Side-chain recognition between a minibinder and a secreted Methylobacteriaceae protein

The target was a secreted protein from Methylobacteriaceae, or possibly one domain of it: MLLLLSICLVAQPSTCREDRIEMSSGASSPFVCLRNSQSALAVWQASHPEWHVERWRCAAKGSVPKDL

The starting design was a minibinder of 79 residues: GPLDPLSPAQREDFAINSIVMDKLEKMMEAMKTGKAREIIAELLKELSPAQVRELKRVLEANSGFKIFGEIGRIVNELQ

In silico complex, binder last:
Amino acid sequence: MLLLLSICLVAQPSTCREDRIEMSSGASSPFVCLRNSQSALAVWQASHPEWHVERWRCAAKGSVPKDL
Amino acid sequence: GPLDPLSPAQREDFAINSIVMDKLEKMMEAMKTGKAREIIAELLKELSPAQVRELKRVLEANSGFKIFGEIGRIVNELQ
């Protein structure tokens, strides 16, 4: 499972891009991805203080374009 | 912990109530039966109006998964 992010710069909120978090090896179901999502978002946000997460969703790895 | 990395607005928007998550799990199990609509109707009676709104938001946001799209349709029909 992947957590797909829509992120925007804190300093320039009109500048946005897509990113993703690879969920842990145990997160093979969409339900488990939803359950764990808030913790994963918090960890990601802490390590990227220049970005602000605007939106997120869970996705299967095979359903995501390879080039973002 | 101190200096929670998510803002209060993000925490409110991203949070999913544990009762809503528990009911969603049971709705997913119900979809494996021939009585999914009946079971989902009973589960919705156990949720407050605010919890039903949260459930619908979660289902819509993640409707890319077929199971959530199908549950969302049933929930909308029962409303």

The site on the target combined a helical stretch, from P30 to A46, with strand residues from H52 to A59. It offered hydrophobic side chains such as F31, L34 and W56 among polar and charged ones. At the start, the binder's N-terminal loop and helix 1 lay mainly along the helical stretch, while helix 3, helix 4 and the loop between them met the region around target P30 and C58.

All structures and changes in binding described here came from computation, and none from measurement. Each candidate carried one edit to the template, the best design up to that point, and was compared with it.

1. F14→K, in binder helix 1, was predicted to be beneficial. The phenylalanine had rested against target L41, V53 and W56, whereas the lysine only grazed target Q38. The binder also shifted: its N17 reached target Q38 and its F68 reached target F31, while its N-terminal loop gave up contacts with target A42, Q45 and A46. The gain probably owed more to this new seating than to any interaction of the lysine itself. The candidate became the template.

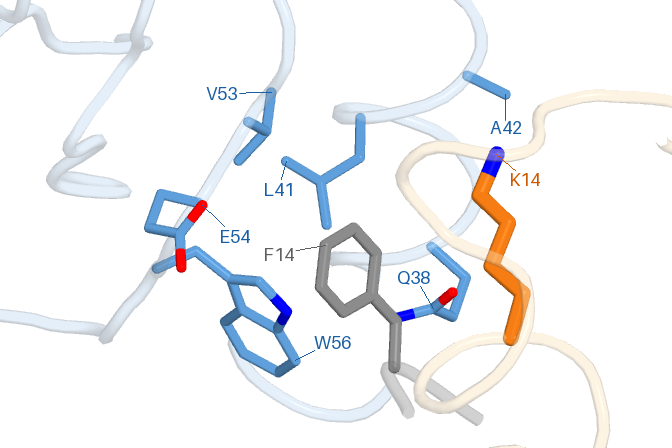
F14→K near target Q38, L41, V53 and W56, with the old side chain gray, the new one orange and target residues blue. Each close-up shows one of several predicted models, with close polar atoms joined by dashes; a bond that most other predictions lack is treated as absent in the text.

2. F68→W, in binder helix 4, ranked far worse than the template. The phenylalanine had fitted against a hydrophobic patch formed by target P30, F31 and L34. With tryptophan the binder could not be placed reliably, which suggested that the patch had little room for a larger ring system. F68 was retained.

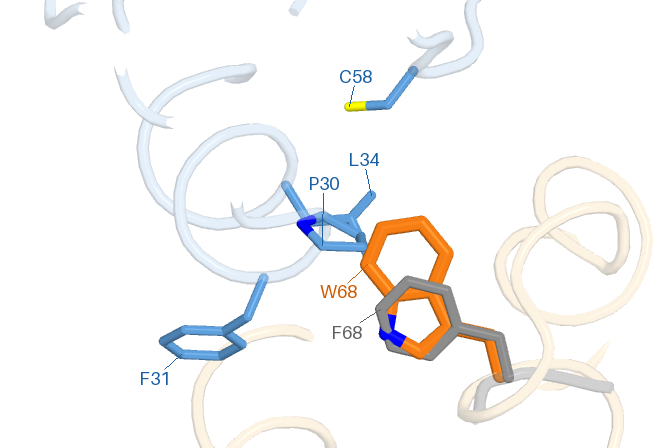
F68→W beside target P30, F31, L34 and C58.

3. The candidate with D22→W, in helix 1, scored below the template and was set aside. The aspartate had formed a salt bridge with target R35, and the edited binder had no dependable modelled position. An indole can stack against arginine, but here it apparently made a poor substitute for a negative charge.

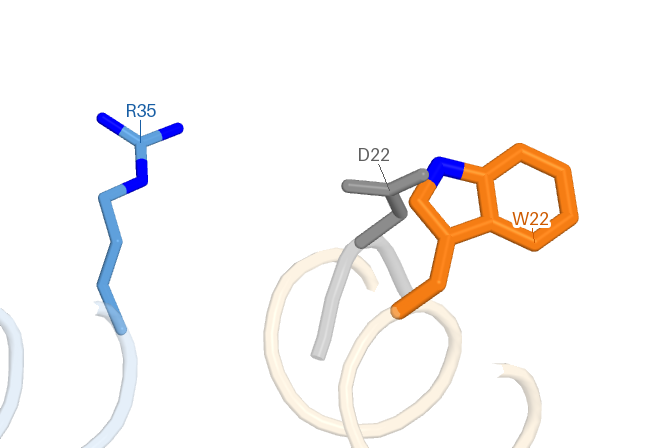
D22→W with target R35.

4. P5→N, in the binder's N-terminal loop, was predicted to be advantageous and was carried forward. Neither residue held a steady contact with the target at this stage, so the contacts did not explain the gain. Replacing proline frees the backbone and adds hydrogen-bonding groups, which may have helped the loop settle.

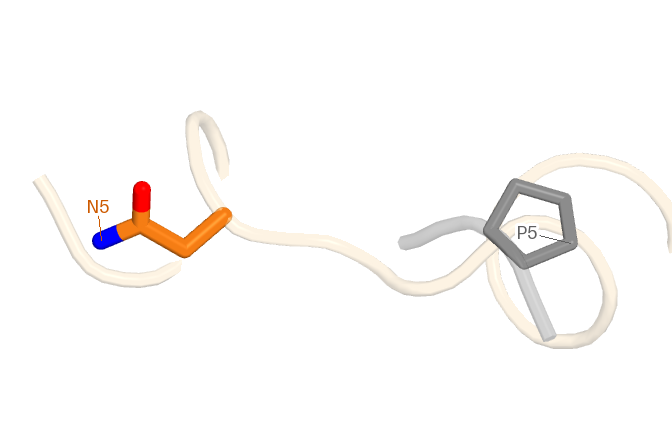
P5→N, with the old binder laid onto the new pose and no target residue near enough to draw.

5. F68→Y, in helix 4, was predicted to be severely damaging. The phenylalanine's packing against target P30, F31 and L34 gave way to an uncertain complex. Tyrosine adds only a hydroxyl, but burying that group without a partner is costly. Together with the tryptophan result, this implied a snug, nonpolar site, and the template kept F68.

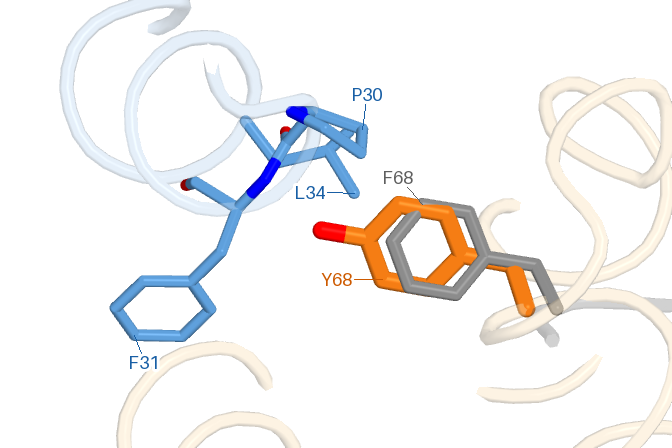
F68→Y beside target P30, F31 and L34.

6. R57→K, in binder helix 3, ranked worse and was not adopted. The binder's arginine had lain against target W56, while lysine found no lasting contact. Since the positive charge was conserved, the likely loss was arginine's reach and its flat guanidinium group, which pairs well with an aromatic ring.

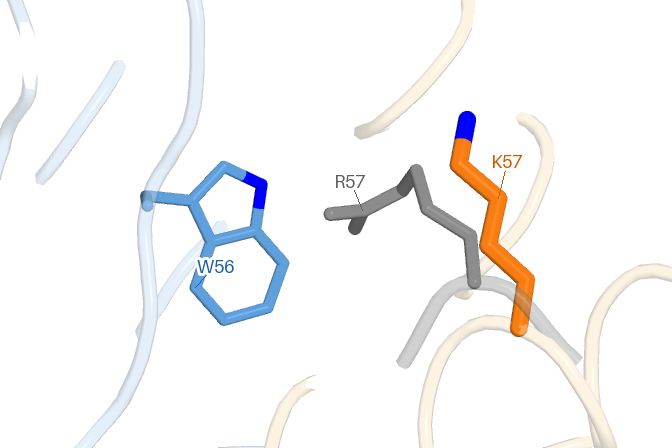
Binder R57→K next to target W56.

7. E25→G, in helix 1, was predicted to be deleterious. Glutamate had both leaned on target F31 and formed a salt bridge with target R35. Glycine scarcely reached that ring, and the neighboring bridge from binder D22 to target R35 disappeared as well. These losses, perhaps compounded by glycine's low helix propensity, could account for the result. The template was unchanged.

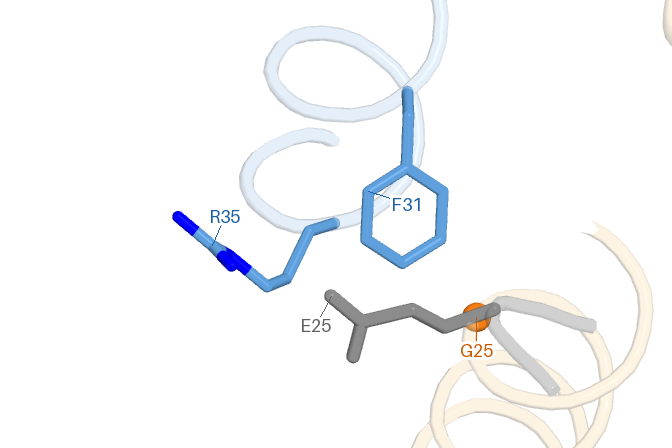
E25→G with target F31 and R35.

8. With G64→E, in the loop between binder helices 3 and 4, the candidate scored above the template and replaced it. Glycine had made no consistent contact, whereas glutamate formed a salt bridge with target R57. The benefit plausibly came from giving that positive side chain an acidic partner at a previously idle binder position.

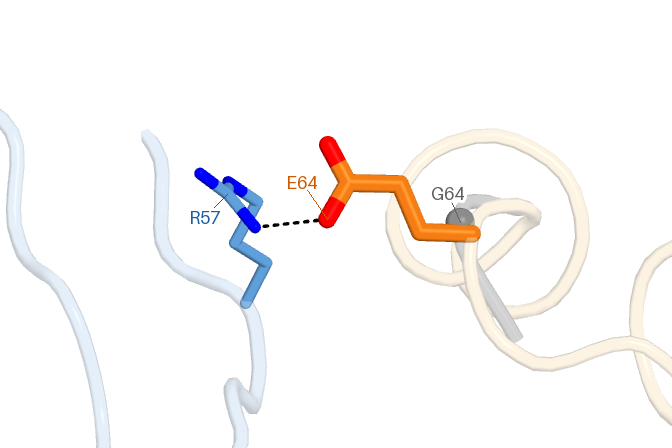
G64→E next to target R57.

9. L6→F, in the N-terminal loop, ranked far worse and was dropped. Leucine had only brushed target A42, and phenylalanine pressed on it more fully. Elsewhere, however, binder L3, M21 and R57 parted from target S39, F31 and W56, respectively. The larger ring seemed to gain its local contact at the expense of fit across the interface.

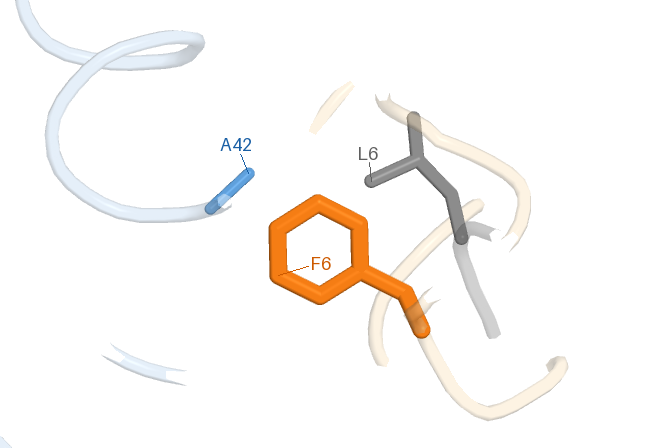
L6→F beside target A42.

10. E25→S, in helix 1, was predicted to be harmful, so glutamate stayed. Serine still touched target F31 but could not form the salt bridge to target R35, which also lost its bridge to binder D22 and its hydrogen bond to the backbone of binder M21. Binder N62 traded contact with target R57 for target L34. Serine and glycine thus both pointed to the charge pairing around target R35 as glutamate's main contribution.

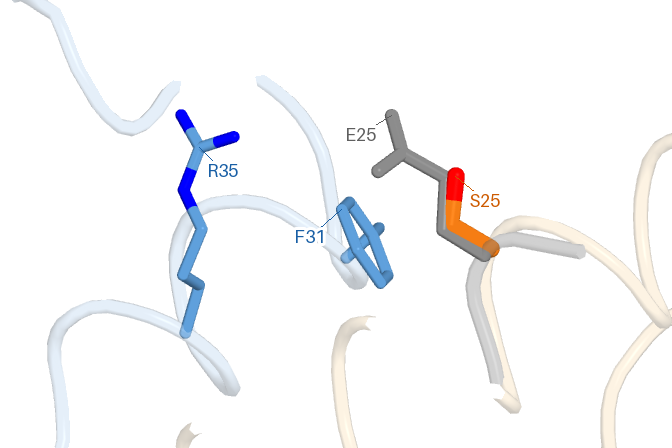
E25→S with target F31 and R35.

11. The candidate carrying L6→A, in the N-terminal loop, scored far below the template and was discarded. No trustworthy arrangement of the complex emerged, an effect that leucine's marginal contact with target A42 did not explain. With a larger and a smaller residue both faring badly, leucine may have been needed to shape the binder's own loop.

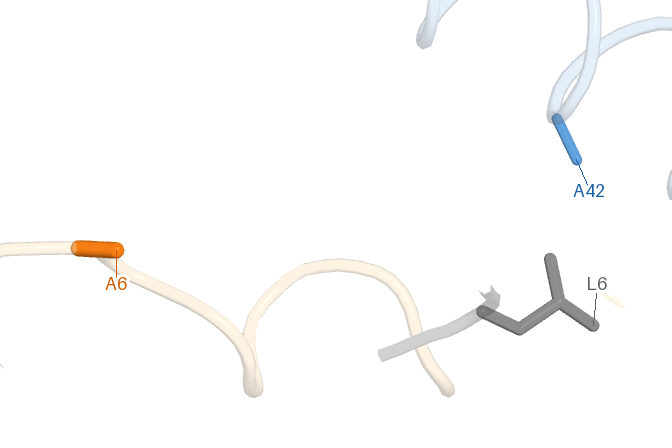
L6→A near target A42, with the variant laid onto the earlier design's pose.

12. E64→W, in the loop after helix 3, was predicted to be strongly deleterious. The edit removed the carboxylate that had paired with target R57, and the binder's placement became uncertain. Lost charge and added bulk may both have counted, since the earlier glycine had supported a defined complex without any salt bridge. E64 remained.

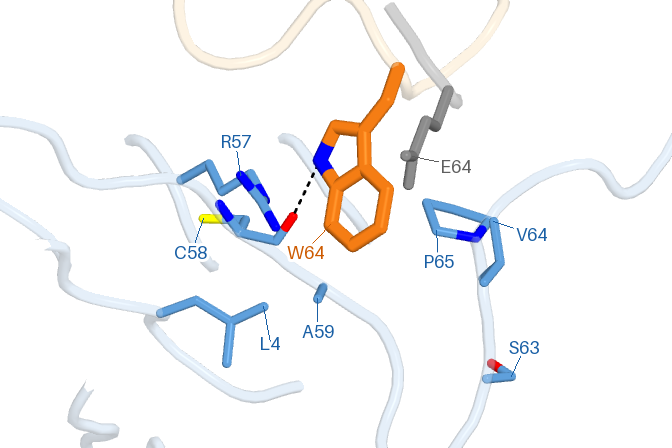
E64→W among target residues including R57, C58 and A59.

13. K14→F, which restored the starting residue in helix 1, ranked better and gave the new template. Lysine had merely skimmed target Q38 and S39; phenylalanine packed against both and against target A42, although binder M21 lost touch with target F31. The ring did not return to its original partners, target L41, V53 and W56. The preference at position 14 therefore appeared to depend on the binder's seating and on the surrounding sequence, which now included P5→N + G64→E.

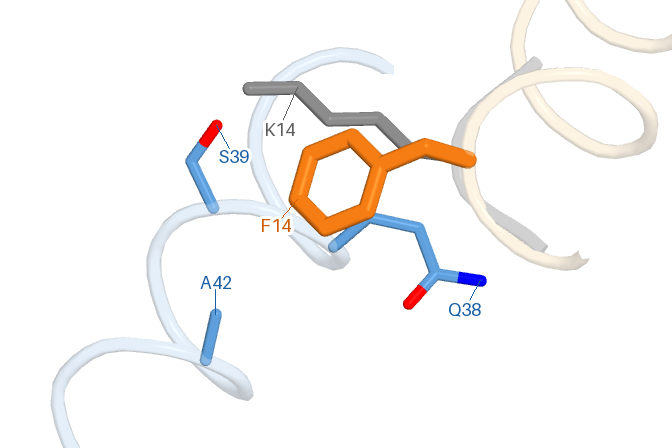
K14→F beside target Q38, S39 and A42.

14. R57→P, in binder helix 3, was predicted to be very harmful and was rejected. The contact with target W56 vanished, and binder P2, L3 and N17 separated from target A46, S39 and Q38, respectively. New contacts from binder L6 to target A42 and binder M21 to target F31 did not compensate. Proline lacks the backbone NH that a helix uses for hydrogen bonding, so distortion probably explained a penalty larger than lysine's.

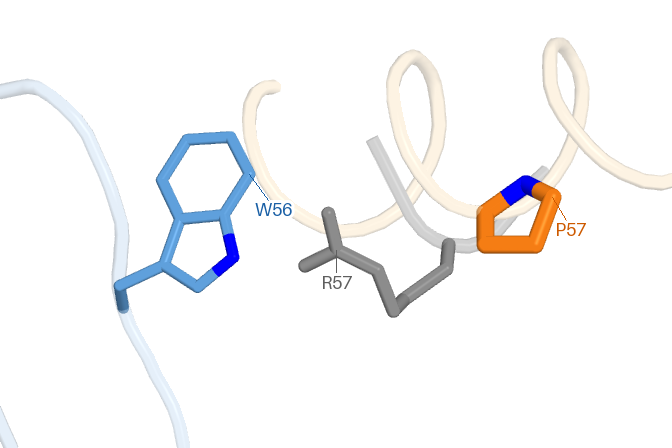
Binder R57→P next to target W56.

15. M21→A, in helix 1, scored far below the template. Methionine had lain across target L34 and R35, with its backbone hydrogen-bonded to the latter. With alanine, no convincing binding mode was found. Alanine suits helices and offers the same backbone groups, so the missing hydrophobic side chain was the likely cause. M21 was kept.

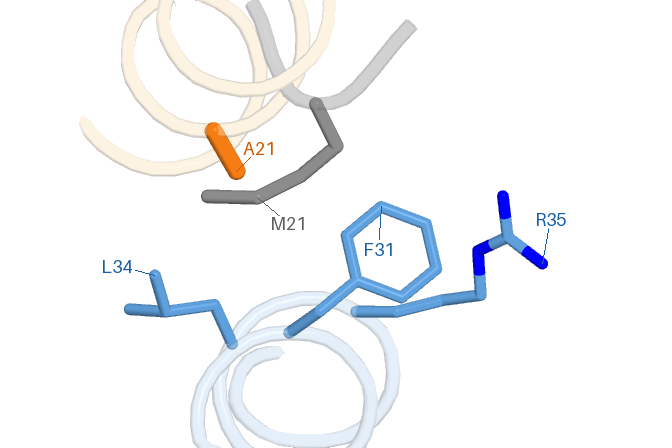
M21→A with target F31, L34 and R35.

16. E54→Y, in binder helix 3, was predicted to be helpful and entered the template. Glutamate had lacked a stable partner on the target, whereas tyrosine made a hydrogen bond to target Q38. The binder's N-terminal loop also changed its grip: its N5 met target Q45 and its L6 met target A42 and Q45. Meanwhile binder P2 left target A46, and binder L3 and F14 left target S39. A hydroxyl held out on a rigid ring seemed well suited to reaching the glutamine, though the rearrangement may have contributed.

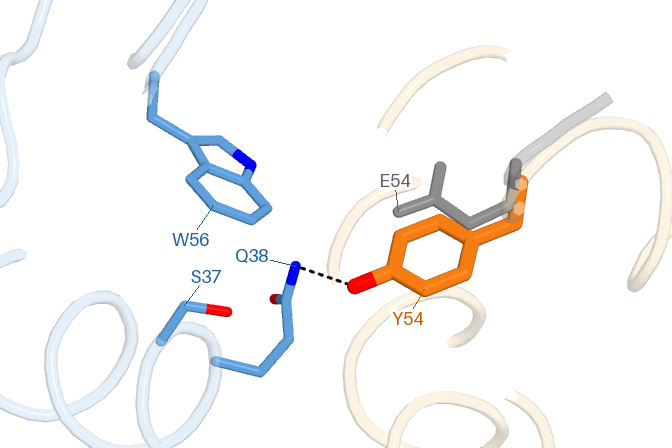
Binder E54→Y near target S37, Q38 and W56.

17. F14→Y, in helix 1, was predicted to be neutral, and the template kept phenylalanine. Both rings rested on target Q38 and A42. This partly polar surface apparently accommodated a hydroxyl without rewarding it, in contrast to the hydrophobic patch around binder F68.

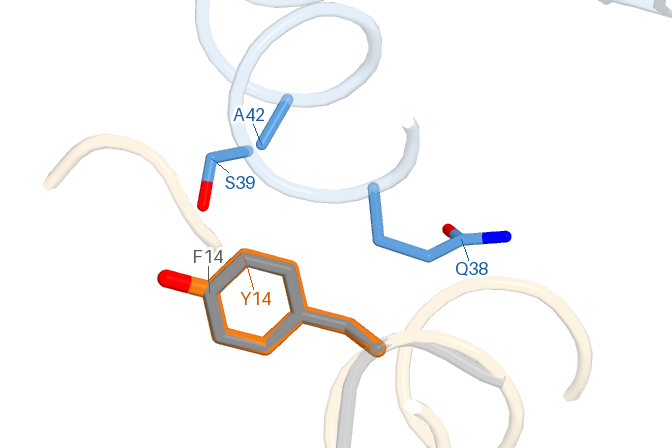
F14→Y beside target Q38, S39 and A42.

18. The candidate with N62→L, in helix 3, ranked far worse and went no further. Asparagine had touched target L34 and R57 and hydrogen-bonded to the backbone of target C58. Leucine lay against target P30 and L34, but its side chain could make no such bond. Binder V58, F65 and F68 also lost contact with target W56, C58 and L34, respectively, although binder M21 regained its backbone hydrogen bond to target R35. The asparagine probably held this region in register with the target's strand.

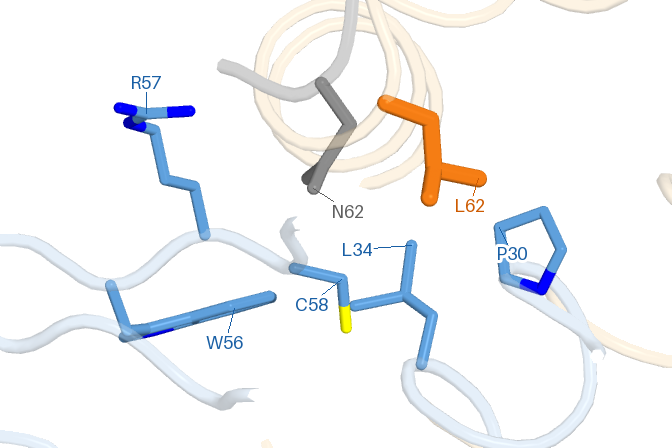
N62→L among target P30, L34, W56, R57 and C58.

19. N17→S, in helix 1, was predicted to be tolerated, ranking about level with the template. Asparagine had hydrogen-bonded to the backbone of target R35 and touched target Q38; serine kept only the latter contact. That hydrogen bond therefore seemed to add little, unlike the one from binder N62. With no clear gain, N17 stayed.

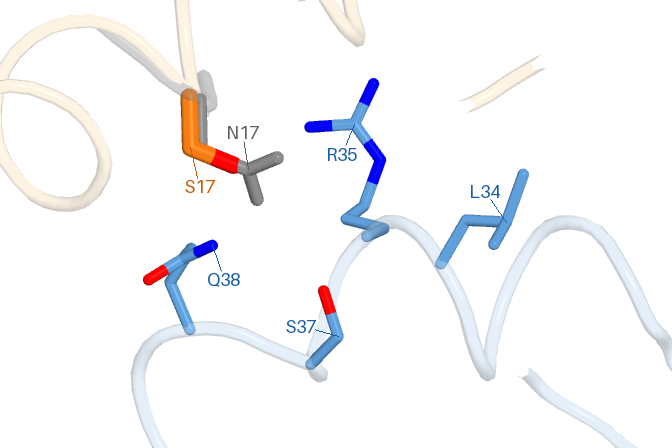
N17→S near target L34, R35, S37 and Q38.

The best design was candidate 16, which differed from the start by P5→N + E54→Y + G64→E, position 14 having returned to phenylalanine. It ranked far better than the starting design, and its interface was predicted with confidence.

Its sequence was: GPLDNLSPAQREDFAINSIVMDKLEKMMEAMKTGKAREIIAELLKELSPAQVRYLKRVLEANSEFKIFGEIGRIVNELQ

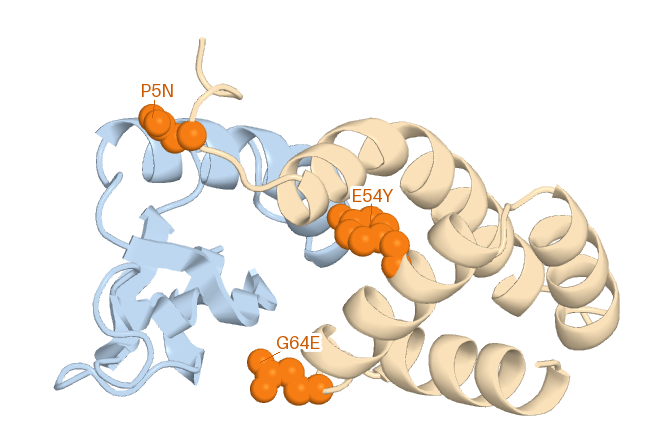
The whole final complex, with the target pale blue, the binder pale orange and the side chains that differ from the start as orange spheres.

The predictions favored a binder that covered target P30, F31 and L34 with closely fitted nonpolar side chains. Binder F68 needed its plain phenyl ring, and M21 needed more reach than alanine offered. Binder L24, M28, V58 and F65 completed this cover in the model but were not varied.

Around that patch, the predictions favored specific partners: acidic residues at binder 22 and 25 for target R35, glutamate at binder 64 for target R57, and asparagine at binder 62 for the backbone of target C58. They also preferred tyrosine at binder 54 for target Q38 and arginine at binder 57, which lay against target W56 in earlier templates. In the later seating, either phenylalanine or tyrosine served at binder 14 against target Q38 and A42, and binder 17 accepted asparagine or serine. The binder's N-terminal loop did best with asparagine at 5 and leucine at 6.

The changes to avoid in the binder, by these predictions, were a larger or more polar ring at 68, loss of the acids facing the target's arginines, truncation of M21, resizing of L6, proline at 57 in helix 3, and exchange of the N62 hydrogen bond for hydrophobic contact.